# Designing a minibinder against a GNAT family acetyltransferase

The target is a GNAT family acetyltransferase from the Rhizobium/Agrobacterium group, possibly just one domain of the protein.

Target sequence: MLLVPATTADIGDIVELVNKAYRDENPKGGWTDERELLAGPRIGEERLADMIAHENCVVLLCRRYEDAKLIGCVAVKEMEHGMWHLSLLAVDPALQAAGLGRAILTAAEKYVLEREGRSIQITVIGLRKSLLEWYVRRGYAQTGVIEVFPYDDESVGTPLRQDLSLIVLRKSLDRPTSLRSRETYF

Starting binder, 66 residues: MSERRRRALEVAEEYLSGKISKEEAKRRLREIFKEAGWKFPEKYFERGKYKNARSMKRALFFLEFI

Modelled complex:
Amino acid sequence: MLLVPATTADIGDIVELVNKAYRDENPKGGWTDERELLAGPRIGEERLADMIAHENCVVLLCRRYEDAKLIGCVAVKEMEHGMWHLSLLAVDPALQAAGLGRAILTAAEKYVLEREGRSIQITVIGLRKSLLEWYVRRGYAQTGVIEVFPYDDESVGTPLRQDLSLIVLRKSLDRPTSLRSRETYF
Amino acid sequence: MSERRRRALEVAEEYLSGKISKEEAKRRLREIFKEAGWKFPEKYFERGKYKNARSMKRALFFLEFI
């Protein structure tokens, strides 16, 4: 799967996808459904424009070949010391069934590794237990760090609870086998 | 508001009110970003048009945690 960096021309498509994905989350997610945690849009055009304009950040897009429909996205932002932050992972709810989220995550991890990234950090609202478990199945481990939820920052949505927290997870990216092959190749 | 974000807001207020130069603002912001482990967005800062200090802080410290 090849992901393509977004430009400002993509903002409308990204807003539509992200808000649909987060508003259409499965009711079977129990009490940790994001609609019970935060009100309002998941992300707005101004925030996306900031992300796209930020030279250390890229929003990566998955478009269906046949009609160029935006069916998935993910954002990655370079941090210090070979760490990257991954956020805004979203897939079209109509296409959720076939592991597209896993495929996009894997492609984003490859993107980071190709740019000499050594690890990926994510944060997850702690009450979203099924999402935490999903990332753990993808090789992410809780770091033991719990960040304070930014209640004073309306750009994250309107909190519906006062017990929100951000669980920090991390995955170390292994060096590719190609480095070993290069050393033996003449 | 986190301590890092509060310090950034103070820099933005001083810069937009003319109390410090652009270069001094960049120097302080670079330090704040480095302490947090984030890279400072030099080009984004240079291109920015900000209505006020809160909008500047928000644009520089977008939501990486969600």

The site on the target spans helical residues (E46, R47, D50, A53, S155), strand residues (K77 through E80, H85, T123) and loops (H54 through N56, E147, D152, D153). All structures and outcomes here come from computer prediction, and none from a laboratory measurement.

Every substitution is in the binder. Each mutant is made from, and compared with, the parent sequence, meaning the best design up to that point.

## M1->F

The binder's first residue, M1, only grazes target D152. What does phenylalanine do here?

Result: Computed binding is essentially unchanged, and the parent sequence stays. F1 brushes target E147, V148 and P150. Both side chains make only marginal contact, which probably explains why the choice matters little.

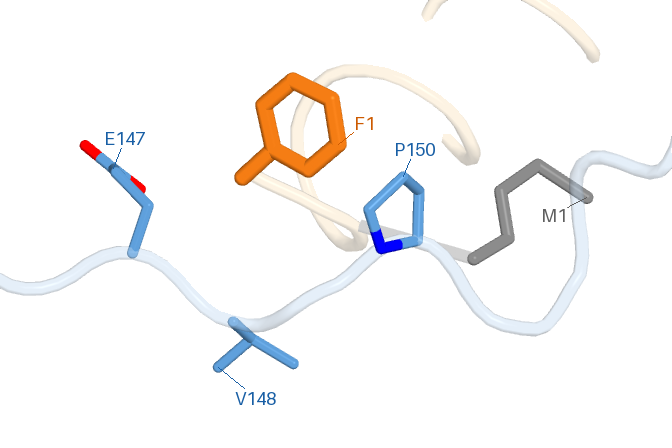
M1->F near target E147, V148 and P150, with the old binder laid onto the new pose, the old side chain gray, the new one orange and target residues blue. Only one of the repeated predictions is pictured each time, with dashes for its possible hydrogen bonds; the text goes by what most predictions agree on, which may be fewer bonds.

## K43->R and Y44->N

In binder helix 3, K43 rests against target E55. Y44 hydrogen-bonds to target D50 and lies against D50, A53 and H54. Both hydrogen-bond to E55 through their backbones. How do arginine and asparagine compare?

Result: Computed binding goes up, and this mutant becomes the parent sequence. R43 keeps the lysine's contacts. N44 gives up D50 but hydrogen-bonds to the backbone of target A53 and E55, while retaining the H54 contact and its own backbone bond. Elsewhere, binder R5 gains a salt bridge to target D152 and P41 meets E55, though a few other contacts lapse.

A short amide is well suited to bonding with exposed backbone, so N44 is a plausible contributor, but the two substitutions are not tested separately.

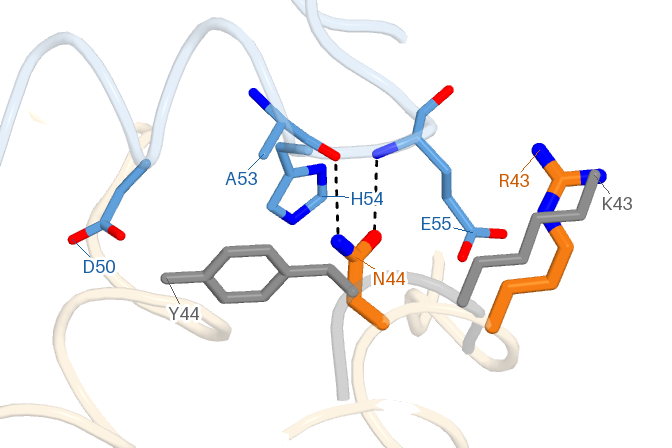
Y44->N and K43->R with target D50, A53, H54 and E55.

## P41->R and I66->L

Binder P41, just before helix 3, sits against target H54 and E55. In this parent sequence, the terminal I66 lightly contacts target R42, H85 and S87. What follows from arginine at 41 and leucine at 66?

Result: Computed binding drops sharply, and the mutant cannot be placed reliably on the target. Losing a rigid proline may loosen the segment that meets E55, although the leucine could share the blame.

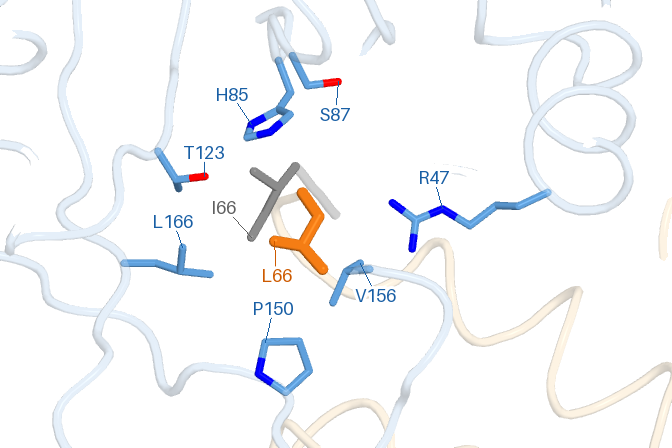
I66->L with nearby target residues, including R47, H85, S87 and T123.

## N44->K and A59->Q

Binder N44 bonds to the backbone of target A53 and E55 and touches H54. A59, in helix 4, skims target D50 and H54. How do two longer side chains fare?

Result: Computed binding goes far down, leaving no trustworthy model of the complex. Lysine cannot reproduce the geometry of the asparagine amide, and glutamine may crowd the space near H54. Either could be responsible.

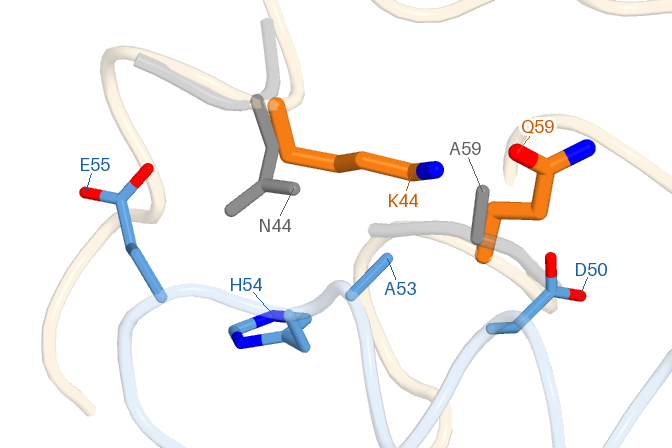
N44->K and A59->Q with target D50, A53, H54 and E55.

## W38->F

Binder W38, in a loop, lies across target strand residues K77, M79 and H85. What happens with a smaller aromatic ring?

Result: Computed binding goes down, so W38 stays. F38 still meets K77 and M79 but no longer reaches H85, and the binder shifts. Binder R4 and R54 gain salt bridges to target E147 and E46, while K39 loses its backbone bond to target N56 and N44 leaves H54. The broader tryptophan ring seems to cover this patch better and hold the neighboring residues in position.

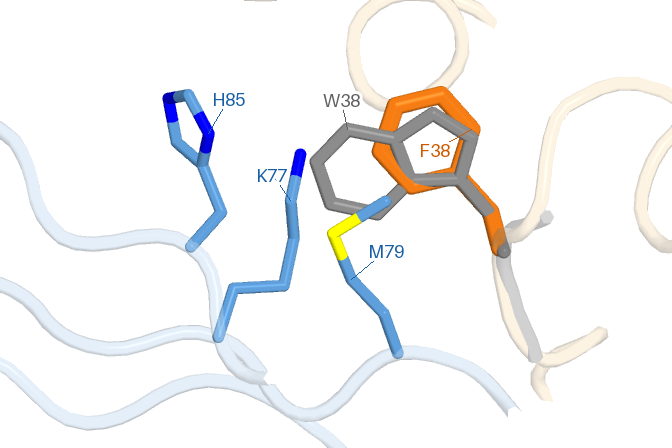
W38->F with target K77, M79 and H85.

## F61->G

Binder F61, in the loop after helix 4, makes only glancing contact with target K77. What is the effect of removing its side chain?

Result: Computed binding rises, and G61 joins the parent sequence. The glycine is just as marginal to K77, so contacts do not explain the gain. Its flexibility may let the binder's tail settle more comfortably.

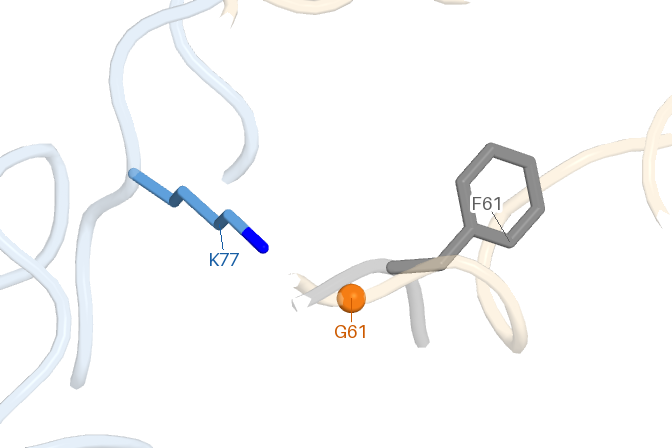
F61->G beside target K77.

## G37->Y and F40->R

Binder G37 shares a backbone-to-backbone hydrogen bond with target E80, and F40, in the same loop, grazes target N56. What do tyrosine and arginine do in their places?

Result: Computed binding falls steeply, and the binder's position becomes uncertain. Glycine may permit a turn that tyrosine cannot make, or F40 may support the loop from within the binder. The pair cannot distinguish these ideas.

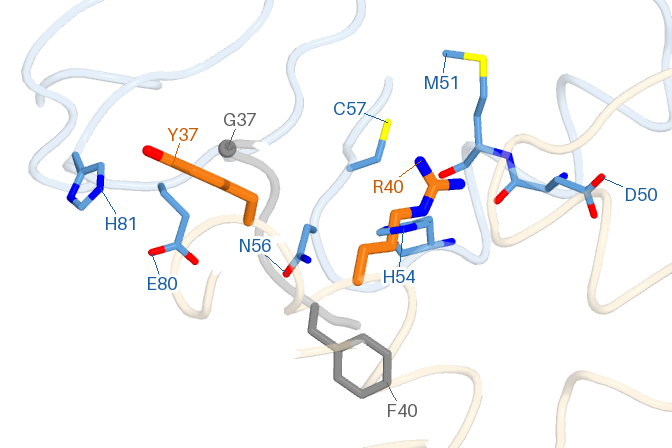
G37->Y and F40->R laid onto the parent sequence's pose, near target residues including H54, N56 and E80.

## L60->H

Binder L60, in helix 4, hydrogen-bonds through its backbone to target H54. Does histidine change anything?

Result: Computed binding goes down by a large margin. H60 keeps the backbone bond, and binder M1 gains one to target D152. However, binder K39 loses contact with target M79, and E64 loses its salt bridge to target K77. The local contacts do not explain the drop, but leucine may provide hydrophobic support that positions other parts of the binder.

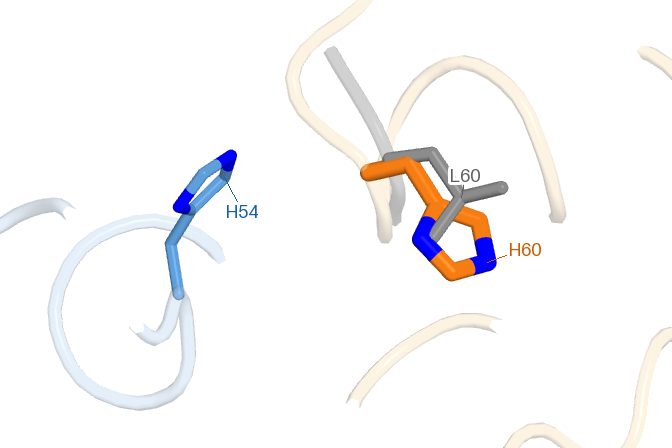
L60->H beside target H54.

## E42->D, R43->L and N44->L

These consecutive binder residues all hydrogen-bond to target E55 through their backbones. R43 also leans on E55, and N44 touches H54 and bonds to the backbone of A53 and E55. How does aspartate followed by two leucines perform?

Result: The mutant shows a large fall in computed binding and has no dependable placement. Leucine offers neither a positive charge beside E55 nor an amide for the target backbone. That is a likely cost, though no single substitution is isolated.

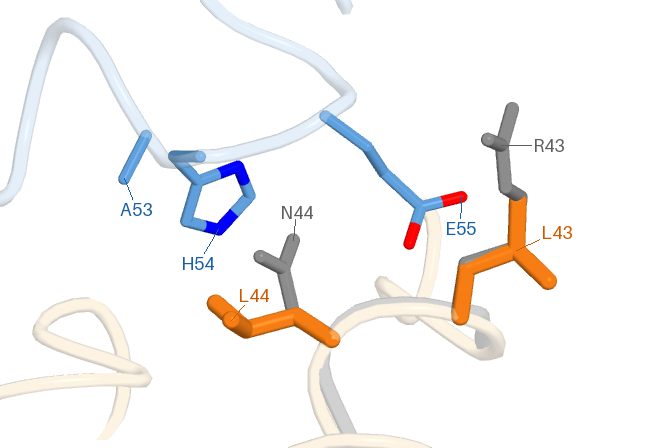
N44->L and R43->L laid onto the parent sequence's pose, with target A53, H54 and E55.

## N44->H

Binder N44 touches target H54 and bonds to the backbone of A53 and E55. What happens when it alone becomes histidine, another polar residue?

Result: Computed binding is much lower. H44 rests on A53 and keeps its own backbone bond to E55, but the side-chain hydrogen bonds and the H54 contact disappear. Binder K39 also leaves target M79, while binder R54 gains a salt bridge to target E154.

Polarity alone appears insufficient. Asparagine's size and bonding geometry probably matter, which is consistent with the mutants carrying tyrosine, lysine or leucine here.

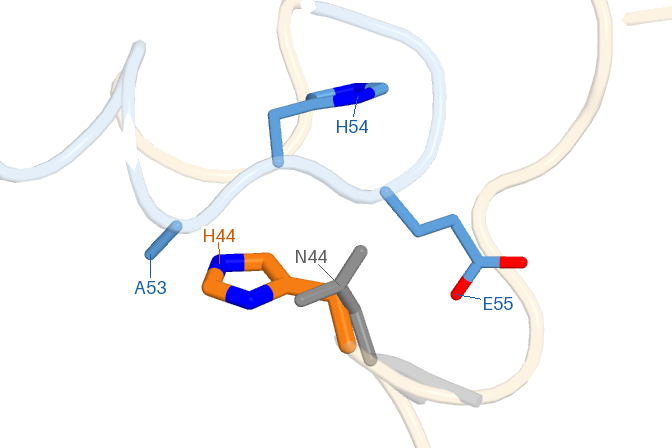
N44->H with target A53, H54 and E55.

## L63->R, E64->D and I66->R

In the binder's tail, L63 contacts target D153, E64 forms a salt bridge with target K77, and I66 now lies against target E147. What comes of two arginines and a shorter acid?

Result: Computed binding goes up, and all three substitutions enter the parent sequence. R63 hydrogen-bonds to target S155 and rests against target R47, despite their like charges. D64 forms salt bridges with both R47 and K77, and R66 adds a salt bridge to the E147 contact.

Better charge matching probably helps, and D64 may ease the repulsion between R63 and target R47. The credit belongs to the set.

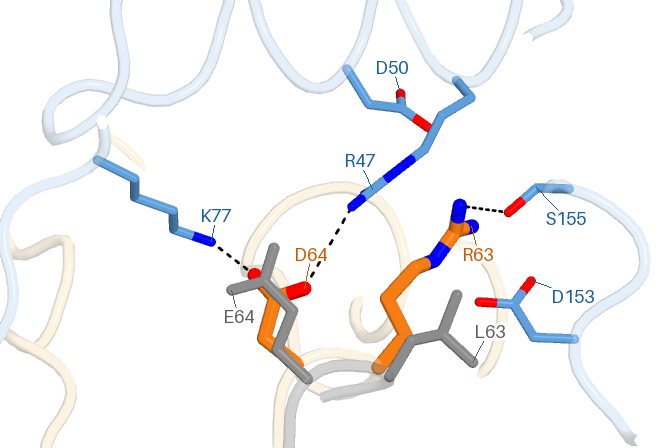
L63->R and E64->D with target R47, D50, K77, D153 and S155.

## K39->I

Binder K39 runs along target E78, M79 and E80, forms a salt bridge with E78 and hydrogen-bonds through its backbone to N56. What does isoleucine do here?

Result: Computed binding plunges, and no reliable arrangement of the complex emerges. Lysine combines a slender hydrocarbon stem with a positive tip suited to this acidic strand. Isoleucine is shorter, branched and uncharged, so both shape and charge may be at fault.

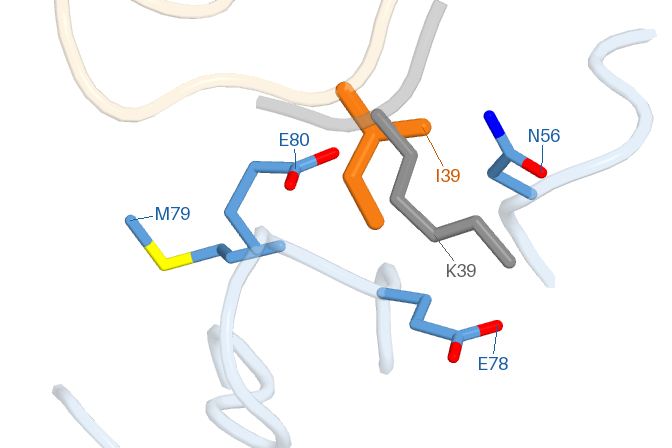
K39->I laid onto the parent sequence's pose, with target N56, E78, M79 and E80.

## G37->P, K39->R and E42->D

Binder G37 and E42 make backbone hydrogen bonds to target E80 and E55, respectively, while K39 pairs with E78. How does this mutant compare?

Result: Computed binding goes down heavily, with the binder's location unresolved. Proline lacks a backbone NH and restricts the chain, so it could disrupt the pairing with E80. Arginine preserves the charge at 39, but the accompanying substitutions hide whether it could replace lysine.

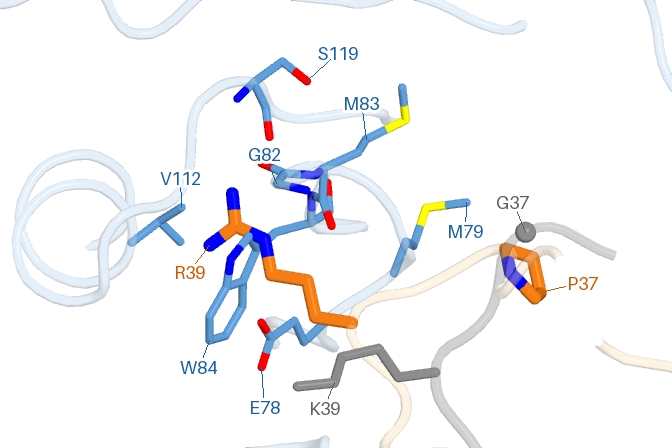
K39->R and G37->P laid onto the parent sequence's pose, near target residues including E78, M79 and W84.

## K39->F, R43->K and R63->E

Binder K39 bridges to target E78, R43 lies against E55, and R63 bonds to S155 beside target R47. What is the combined effect of phenylalanine, lysine and glutamate?

Result: There is a large decline in computed binding, and the predicted placement is unreliable. Phenylalanine, like isoleucine, cannot form the E78 salt bridge. Glutamate at 63 might suit target R47, but any benefit or cost is masked, as is that of restoring K43.

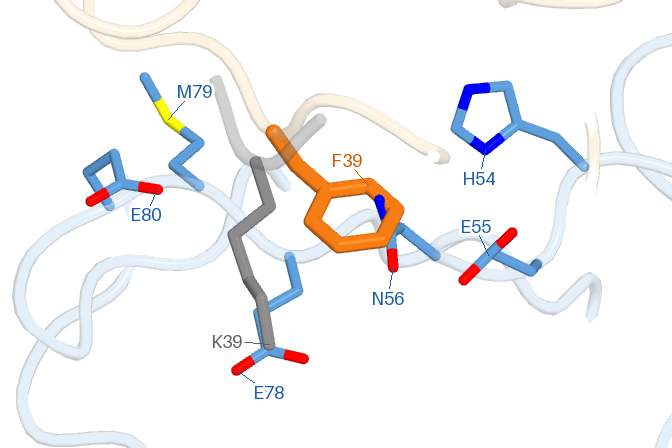
K39->F laid onto the parent sequence's pose, near target residues including N56, E78, M79 and E80.

## E42->R, R58->I and D64->N

Binder E42 has a backbone bond to target E55. R58, in helix 4, forms salt bridges with target E46 and D50, and D64 does so with R47 and K77. What happens when all three charges change?

Result: Computed binding goes down greatly, and the parent sequence is retained. R42 keeps the backbone bond, but I58 merely contacts D50 and N64 only brushes K77. The lost salt bridges are the likeliest cause, though the individual effects are unknown.

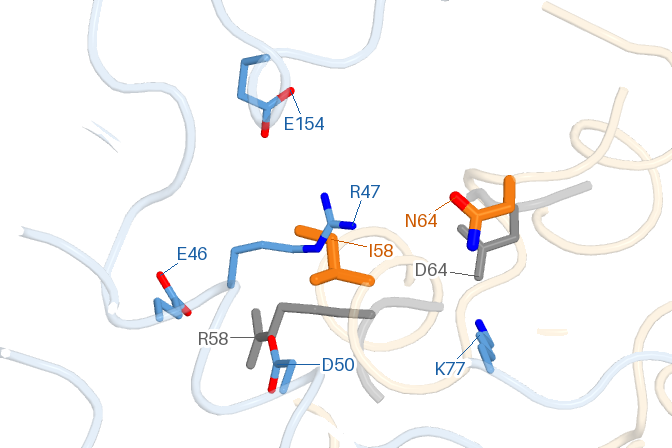
R58->I and D64->N with target E46, R47, D50, K77 and E154.

## The best design overall

The best design carries K43->R, Y44->N, F61->G, L63->R, E64->D and I66->R. Its computed binding is far above that of the starting binder, and its interface is predicted with confidence.

Final sequence: MSERRRRALEVAEEYLSGKISKEEAKRRLREIFKEAGWKFPERNFERGKYKNARSMKRALGFRDFR

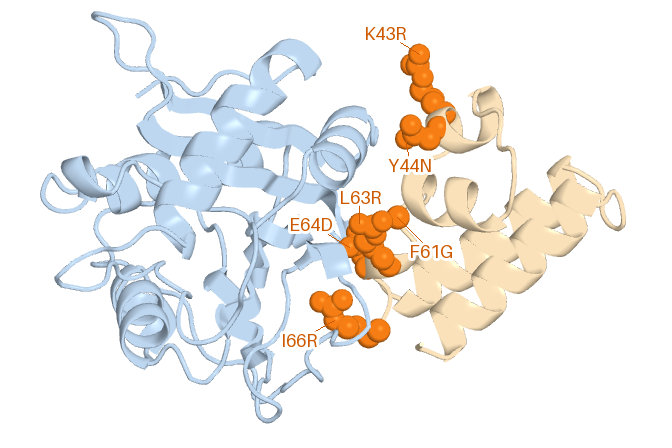
The final complex, with the target pale blue, the binder pale orange and side chains that differ from the start as orange spheres.

## What this target wants from a binder

Along the target strands, the predictions favor a broad tryptophan at binder position 38, covering K77, M79 and H85, and a long, positive lysine at 39, paired with E78. At the target's A53 to E55 stretch, they favor backbone hydrogen bonds from binder positions 42 through 44 and a compact asparagine at 44. Single substitutions support W38, K39 and N44, as well as leucine at 60 and glycine at 61.

The predictions also favor matched charges, although this evidence comes from combined substitutions. Binder R58 meets target E46 and D50, D64 meets R47 and K77, and R66 meets E147, with R63 hydrogen-bonding to S155. Binder G37 and P41 are worth keeping on similarly indirect evidence, while position 1 appears tolerant.

The changes to avoid, according to the predictions, are a smaller ring at 38, a hydrophobic residue at 39, histidine at 44 or 60, and combinations that strip the charges from 58 and 64.